# Side-chain replacements in a minibinder against a Bacillota protein phosphatase

The target was a protein phosphatase from Bacillota, possibly a single domain of it.

Target sequence: MRYGATSEVGKVRKENQDSYLVINKQDLDIIVIADGMGGHQGGNVASSLAVKEIKEYNFNYDSLNDSIKECIELVNQRIYQEGLAKEEYYGMGTTLTMGIIKDRILIIGHIGDSRAYLFRNGNLKQLTADHSYVGELLRNNLISQEEADNHPKKNLLLKALGVKEEIEADLVELELEADDLILLCSDGLTNMLSNDELAKILAEDLDLQKKTDKMALMANEQGGYDNITVLIYCNN

Starting binder: MDKYLKELEAFFLEELFQIFFSLLGKAKDKKEGGKAKEAAEKTIKEIKKLFKKFDKAETEEEFEEIVEEAKEVKKKQ

Backbone model:
Amino acid sequence: MRYGATSEVGKVRKENQDSYLVINKQDLDIIVIADGMGGHQGGNVASSLAVKEIKEYNFNYDSLNDSIKECIELVNQRIYQEGLAKEEYYGMGTTLTMGIIKDRILIIGHIGDSRAYLFRNGNLKQLTADHSYVGELLRNNLISQEEADNHPKKNLLLKALGVKEEIEADLVELELEADDLILLCSDGLTNMLSNDELAKILAEDLDLQKKTDKMALMANEQGGYDNITVLIYCNN
Amino acid sequence: MDKYLKELEAFFLEELFQIFFSLLGKAKDKKEGGKAKEAAEKTIKEIKKLFKKFDKAETEEEFEEIVEEAKEVKKKQ
């Protein structure tokens, strides 16, 4: 596998509560973005615990979709219990966007408003649906895209890992083609850069690490208001 | 306090969306009787108004009013 990853605090936040993971484990490539939330380091604890538990999890290859769901449920329970055990962590949680690649099959497990995109043949397509209030309104044709972009509640997240005792992740499955790029990112990137700007960087003749570095640099130049985490993966 | 309010908003909205999706299914179901379909469509309009009120809500008092209205809609289910 080839990949690039960049994670930065940004220009405004005091600490980076994002976490990411890129590993090859046996026959699996595993890629993860987690955007932590919660005061007093709770967000960092939540996102770090998520990537740690995933790194150590033993996936069942015979039923990989079910195994991913079970992994996410376990991670949810671990974060939830940690949030109950310490008052300073109460209500902590994280987004989770996890990709597992076996052979040419990508399966994504997703909670929250971090994102996964496919870049194929010059086109950028969002693979995940944002678990946000405006995301839900938009999908149900209750508001337009223009109304969503300017919505007073646009930052309201509806689902996060570790906040409730039980959680249900979205699953997305696709077959990878040669030269496909998978982009995982926290909203610190997508709030600063448009899909057109992302697609242009992905299309450049640059190493994947230089692409992620350039995306983070441009997001900081546009304001850097949140933590910025960007991961680009290629199966080849 | 602000964290408590955000958690309550998320929980409230998740429940409200679940009711909305159920009613959309009833309103589109050709097997439903005319009165049941009409009741579902009426309740859908009430829920859309609640979303619009929530979109404009800036105070805890405004949000609490919306929650009370939503409880009445839930009781009709």

All structures and binding effects here were predicted by computation, and none was measured.

## Step 1: T43A

T43A ranked higher than the starting design and became the reference. Neither threonine nor alanine at this position in the binder's second helix touched the target consistently. Elsewhere, binder Phe54 lost its packing against target Tyr133 and Leu156, so the contacts did not explain the gain.

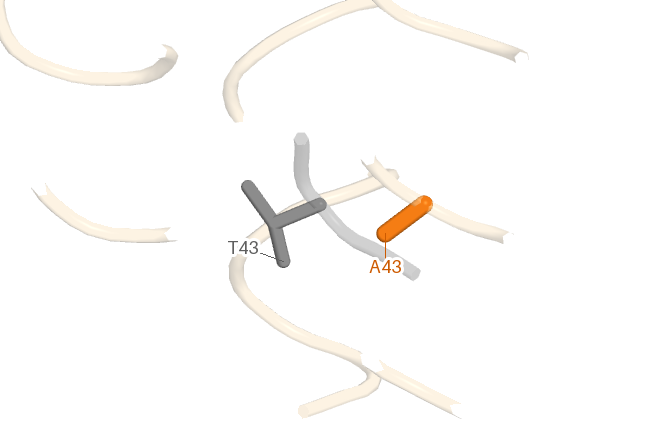
T43A, with no target residue near enough to draw; close-ups show the old side chain in gray, the new in orange and target residues in blue. Here and below, any dashes link polar atoms that lie close in one sampled model; some don't hold up in repeat predictions, and the text doesn't count them.

## Step 2: M1S+E15K+K74L

M1S+E15K+K74L also ranked higher, and all three replacements were carried forward. At the binder's N-terminus, Met1 had made no lasting contact, whereas Ser1 brushed a polar patch including target Arg13, Asp35 and Asp226. Positions 15 and 74, in the first and third helices, stayed out of contact. Binder Leu5 gained packing on target Lys159 and Ala160, and binder Asp55 on Tyr133. A small polar residue may have helped the N-terminus settle, but no replacement was tested alone.

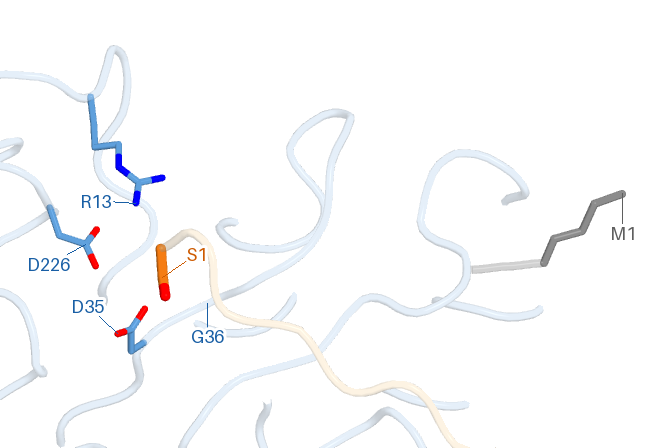
M1S near target Arg13, Asp35, Gly36 and Asp226, with the old binder overlaid on the new pose.

## Step 3: F17M+F54K+K56W

With F17M+F54K+K56W, the design ranked far lower than the reference, and its binding position became uncertain. Phe17, in the binder's first helix, had packed against target Tyr133, Glu136 and Leu137. In the second helix, Phe54 had only grazed Tyr133 and Lys153, and Lys56 had no regular partner. Flexible methionine may have filled the ring's place poorly, although the other changes could have contributed.

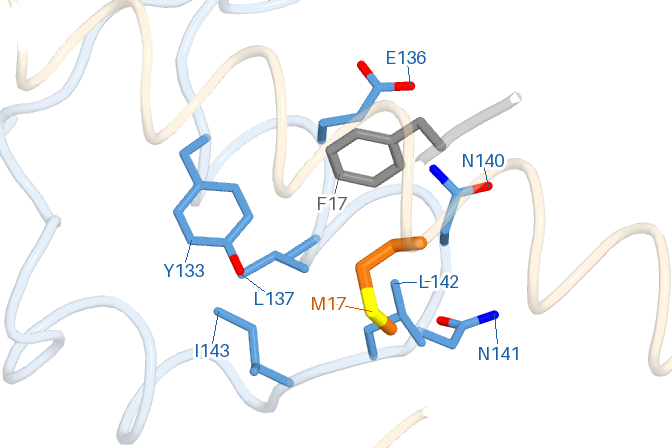
F17M overlaid on the earlier pose, near target residues including Tyr133, Glu136 and Leu137.

## Step 4: F17Q+K48R+F63Y

F17Q+K48R+F63Y ranked far lower and gave no reliable model of the complex. Lys48, in the binder's second helix, had rested on target Leu142, while Phe63, in the third, had only skimmed Lys153. Both replacements were fairly conservative. Putting a polar amide where Phe17 had met target Tyr133 and Leu137 was the more plausible cause, though it was not isolated.

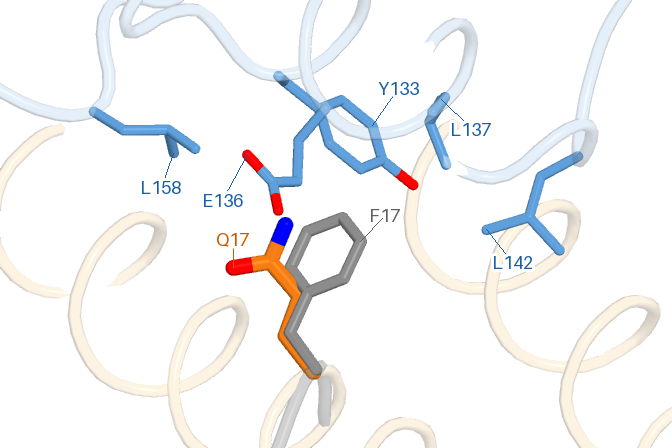
F17Q overlaid on the earlier pose, near target Tyr133, Glu136, Leu137, Leu142 and Leu158.

## Step 5: F51V+D55E

The pair F51V+D55E ranked far lower, with no dependable placement on the target. In the binder's second helix, Phe51 had packed on target Tyr133, Leu137 and Leu142 and formed a backbone hydrogen bond to Tyr133. One turn along, Asp55 had packed against and hydrogen-bonded to Tyr133 and His151. Valine may have been too short to cover the hydrophobic patch, or glutamate too long to preserve the hydrogen-bond geometry.

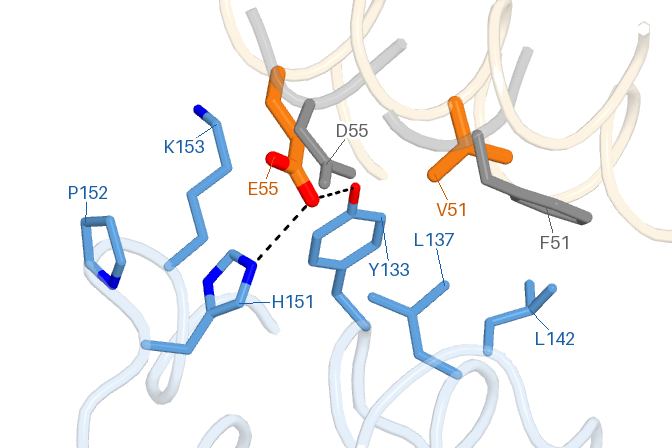
F51V+D55E with target Tyr133, Leu137, Leu142, His151, Pro152 and Lys153.

## Step 6: F21Y+D55S

F21Y+D55S produced a design that ranked far lower. In the binder's first helix, Tyr21 hydrogen-bonded to target Asn140, where Phe21 had packed. Ser55 kept the hydrogen bonds to target Tyr133 and His151 and added a backbone bond to Tyr133, but lost aspartate's packing on both. Farther away, binder Tyr4 lost its backbone bond and packing with target Asn155, and Leu5 left Leu157. The new hydrogen bonds apparently did not make up for these losses.

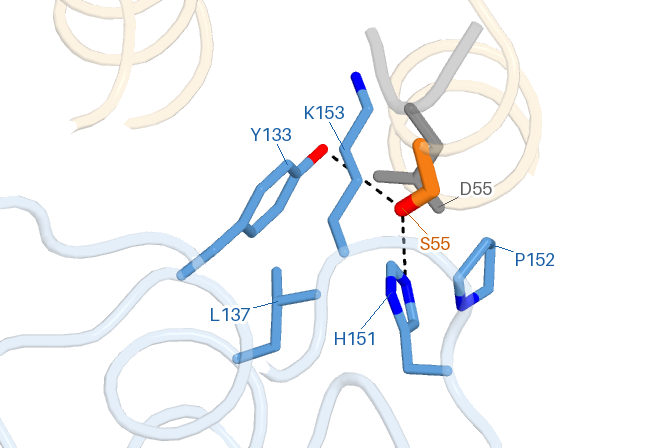
D55S with target Tyr133, Leu137, His151, Pro152 and Lys153.

## Step 7: E9W+F17R

E9W+F17R ranked far lower, and the binder could not be placed with confidence. Glu9, in its first helix, had formed a salt bridge with target Lys153 and packed on Leu156. Tryptophan removed that charge, while arginine introduced one where Phe17 had lain against target Tyr133 and Leu137. Either change could have been costly.

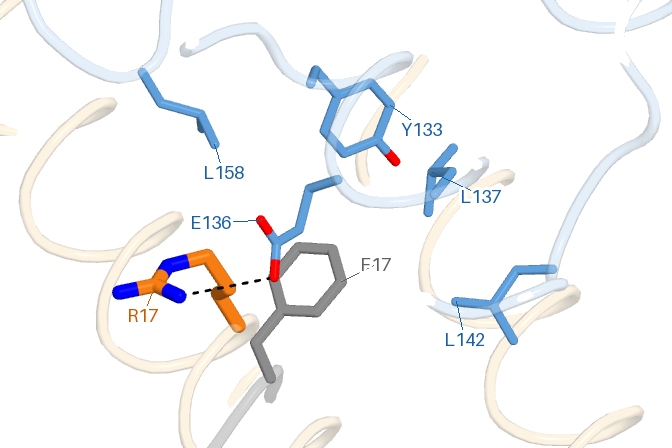
F17R with target Tyr133, Glu136, Leu137, Leu142 and Leu158.

## Step 8: E9W+F51I

Combining E9W+F51I gave a far lower rank. Binder Trp9 packed on target Lys153 and Leu156, but the salt bridge was gone. Ile51 still reached target Leu137 and Leu142 yet lost both the packing and the backbone bond with Tyr133. Binder Phe54 gained packing on Tyr133, while Phe20 lost its hold on Asn140 and Leu142. Hydrophobic character alone seemed insufficient at position 51, although the lost salt bridge was an equally possible cause.

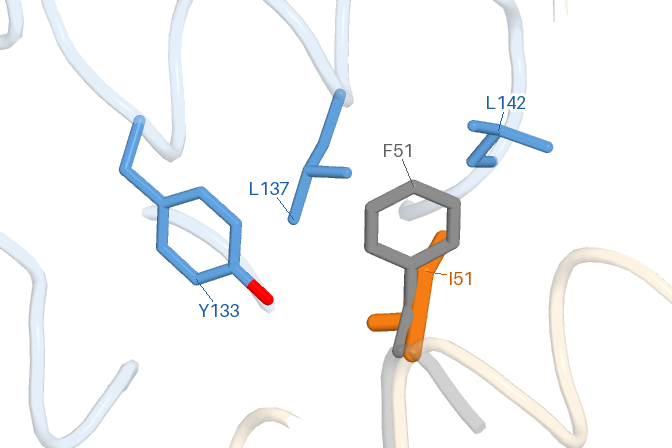
F51I with target Tyr133, Leu137 and Leu142.

## Step 9: L5N+F17I+F54S

L5N+F17I+F54S ranked far lower and left the binding arrangement unresolved. Leu5, in the binder's N-terminal loop, had packed on target Leu157, Lys159, Ala160 and Val163, a largely nonpolar surface unlikely to suit asparagine. Isoleucine kept position 17 hydrophobic but lacked the flat ring that had met target Tyr133. Ser54 removed a peripheral ring. These effects could not be separated.

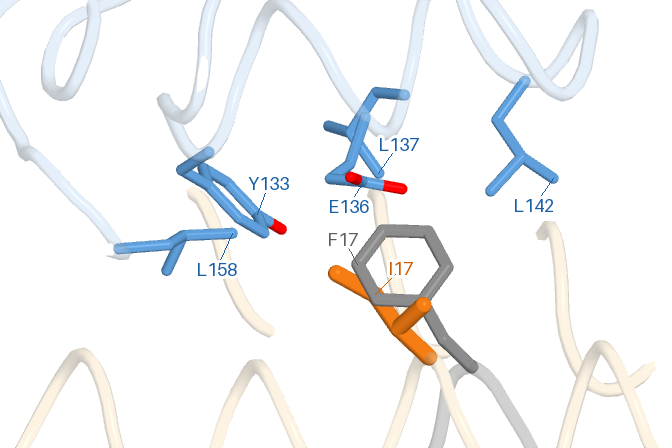
F17I with target Tyr133, Glu136, Leu137, Leu142 and Leu158.

## Step 10: E7W+F20K

After E7W+F20K, the design ranked far lower, with no trustworthy pose. Both positions lay in the binder's first helix, where Glu7 had packed on target Lys164 and Phe20 on Asn140 and Leu142. Tryptophan removed a negative charge beside a lysine, and Lys20 replaced a ring beside a leucine with a charged chain. Both were plausible mismatches.

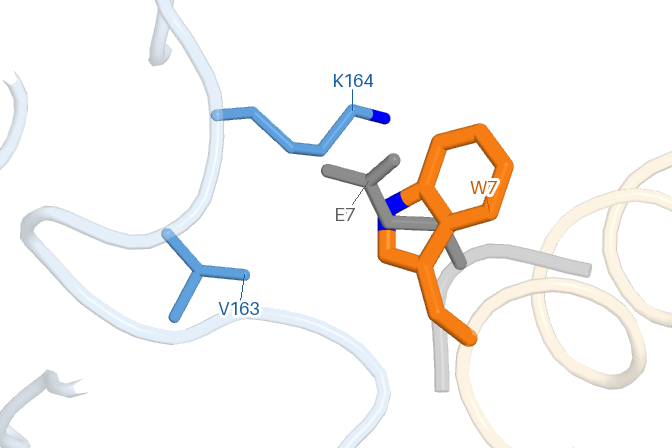
E7W overlaid on the earlier pose, near target Val163 and Lys164.

## Step 11: F17Y+D55S

F17Y+D55S ranked far lower, and the modelled placement was again uncertain. Tyrosine preserved the ring at binder position 17, but its hydroxyl may have fitted poorly among target Tyr133, Glu136 and Leu137. However, D55S had already accompanied a large drop and lost packing in step 6, so tyrosine could not be singled out.

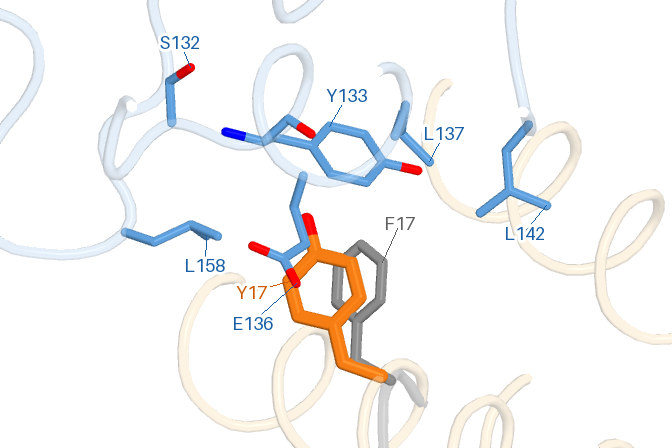
F17Y overlaid on the earlier pose, near target residues including Tyr133, Glu136 and Leu137.

## Step 12: K3Q+K52R

K3Q+K52R ranked lower than the reference. Lys3, in the binder's N-terminal loop, had formed salt bridges with target Asp35, Asp113 and Asp187. Neutral Gln3 instead packed on Gly91 and hydrogen-bonded to its backbone. Binder Asp2 also lost its salt bridge to Arg13, and Tyr4 its contacts with Asn155, though Leu13 gained packing on Leu156 and Glu14 a salt bridge to Lys164. Since Arg52, in the second helix, preserved lysine's bridge to target Glu147, removing the positive charge from the acidic pocket was the likelier cause.

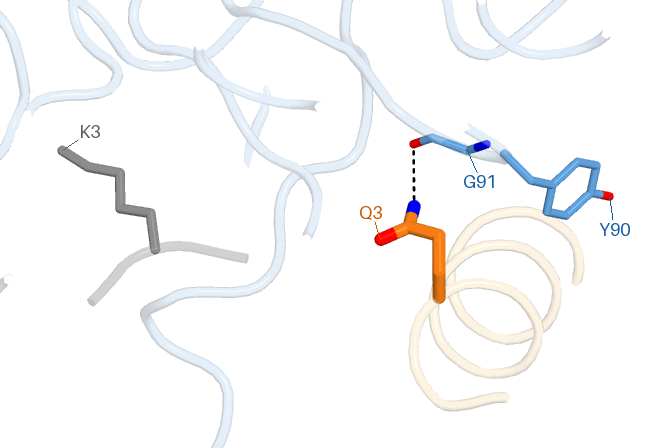
K3Q near target Tyr90 and Gly91, with the old binder overlaid on the new pose.

## Step 13: F20Y+F51Q

The F20Y+F51Q design ranked far lower, and the binder shifted on the target. Its Tyr20 kept the packing on target Leu142 but not Asn140, while Gln51 held only Leu137, losing Tyr133 and Leu142. Binder Asp2 and Lys3 lost their salt bridges to Arg13 and Asp113, respectively, despite some new packing elsewhere. Polar glutamine probably anchored the second helix poorly on this hydrophobic patch.

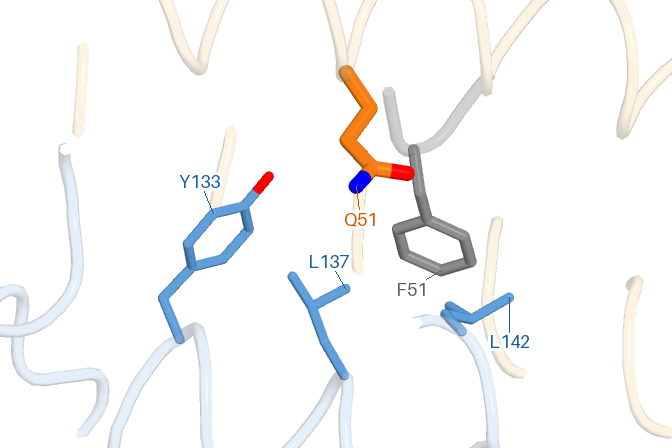
F51Q with target Tyr133, Leu137 and Leu142.

## Step 14: F51D

On its own, F51D ranked far lower and yielded no credible pose. The binder lost the ring that had spanned target Tyr133, Leu137 and Leu142 and received a short, charged side chain that would be costly to bury. This isolated change supported the inference from valine, isoleucine and glutamine that the site favored a large aromatic group.

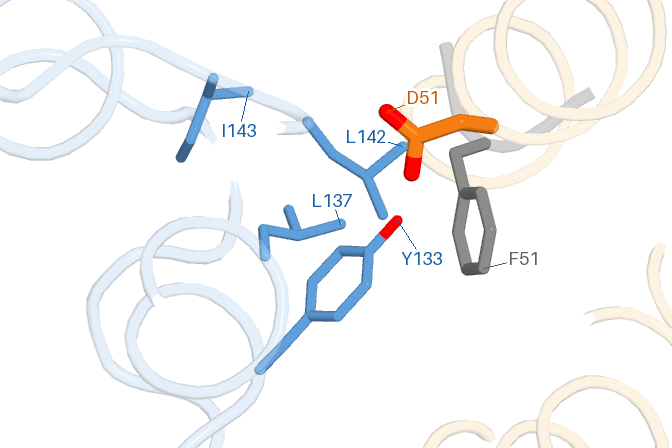
F51D overlaid on the earlier pose, near target Tyr133, Leu137, Leu142 and Ile143.

## Step 15: A10L+F20Y

A10L+F20Y ranked higher and became the reference. In the binder's first helix, Ala10 had scarcely reached target Leu158, whereas Leu10 packed on both Leu156 and Leu158. Tyr20 retained phenylalanine's packing on Asn140 and Leu142, suggesting that Gln51 had been the main problem in step 13. Binder Phe54 gained a backbone hydrogen bond to Lys153, while Leu13 lost Leu158 and Phe51 lost its backbone bond to Tyr133. Better filling of the space beside the target leucines was a plausible explanation, though A10L was not tested alone.

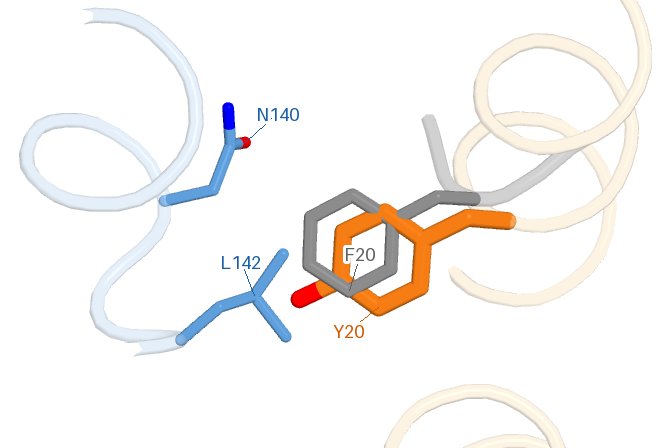
F20Y with target Asn140 and Leu142.

## The resulting design

The best design came from step 15 and carried M1S+A10L+E15K+F20Y+T43A+K74L. It ranked far higher than the start, and its interface was predicted with confidence.

Final binder: SDKYLKELELFFLEKLFQIYFSLLGKAKDKKEGGKAKEAAEKAIKEIKKLFKKFDKAETEEEFEEIVEEAKEVLKKQ

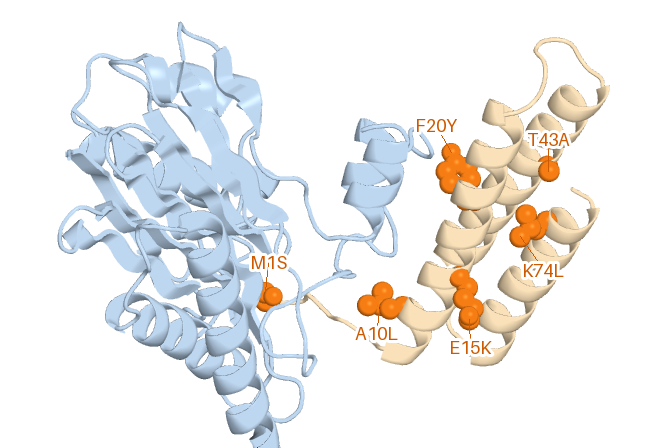
The final complex, with the target in pale blue, the binder in pale orange and side chains that differ from the start as orange spheres.

## What the predictions favored

The predictions favored phenylalanine at binder positions 17 and 51, against the patch formed by target Tyr133, Leu137 and Leu142. Every design that replaced either ring ranked far lower, although only F51D was tested alone. Nearby, position 20 accepted phenylalanine or tyrosine, and Asp55 supplied both packing and hydrogen bonds to target Tyr133 and His151.

Leucines at binder positions 5 and 10 suited the target loop running from Leu156 to Ala160. The favored charge pairs joined binder Lys3 to the acidic pocket around Asp113 and Asp187, Asp2 to Arg13, Glu9 to Lys153 and Lys52 to Glu147.

The changes to avoid, on these predictions, were smaller or polar substitutes for the central rings, polar or charged residues at positions 5 and 20, loss of charge at positions 3 and 9, and a longer or smaller side chain at 55. Most of these cautions came from combined replacements and remained inferences.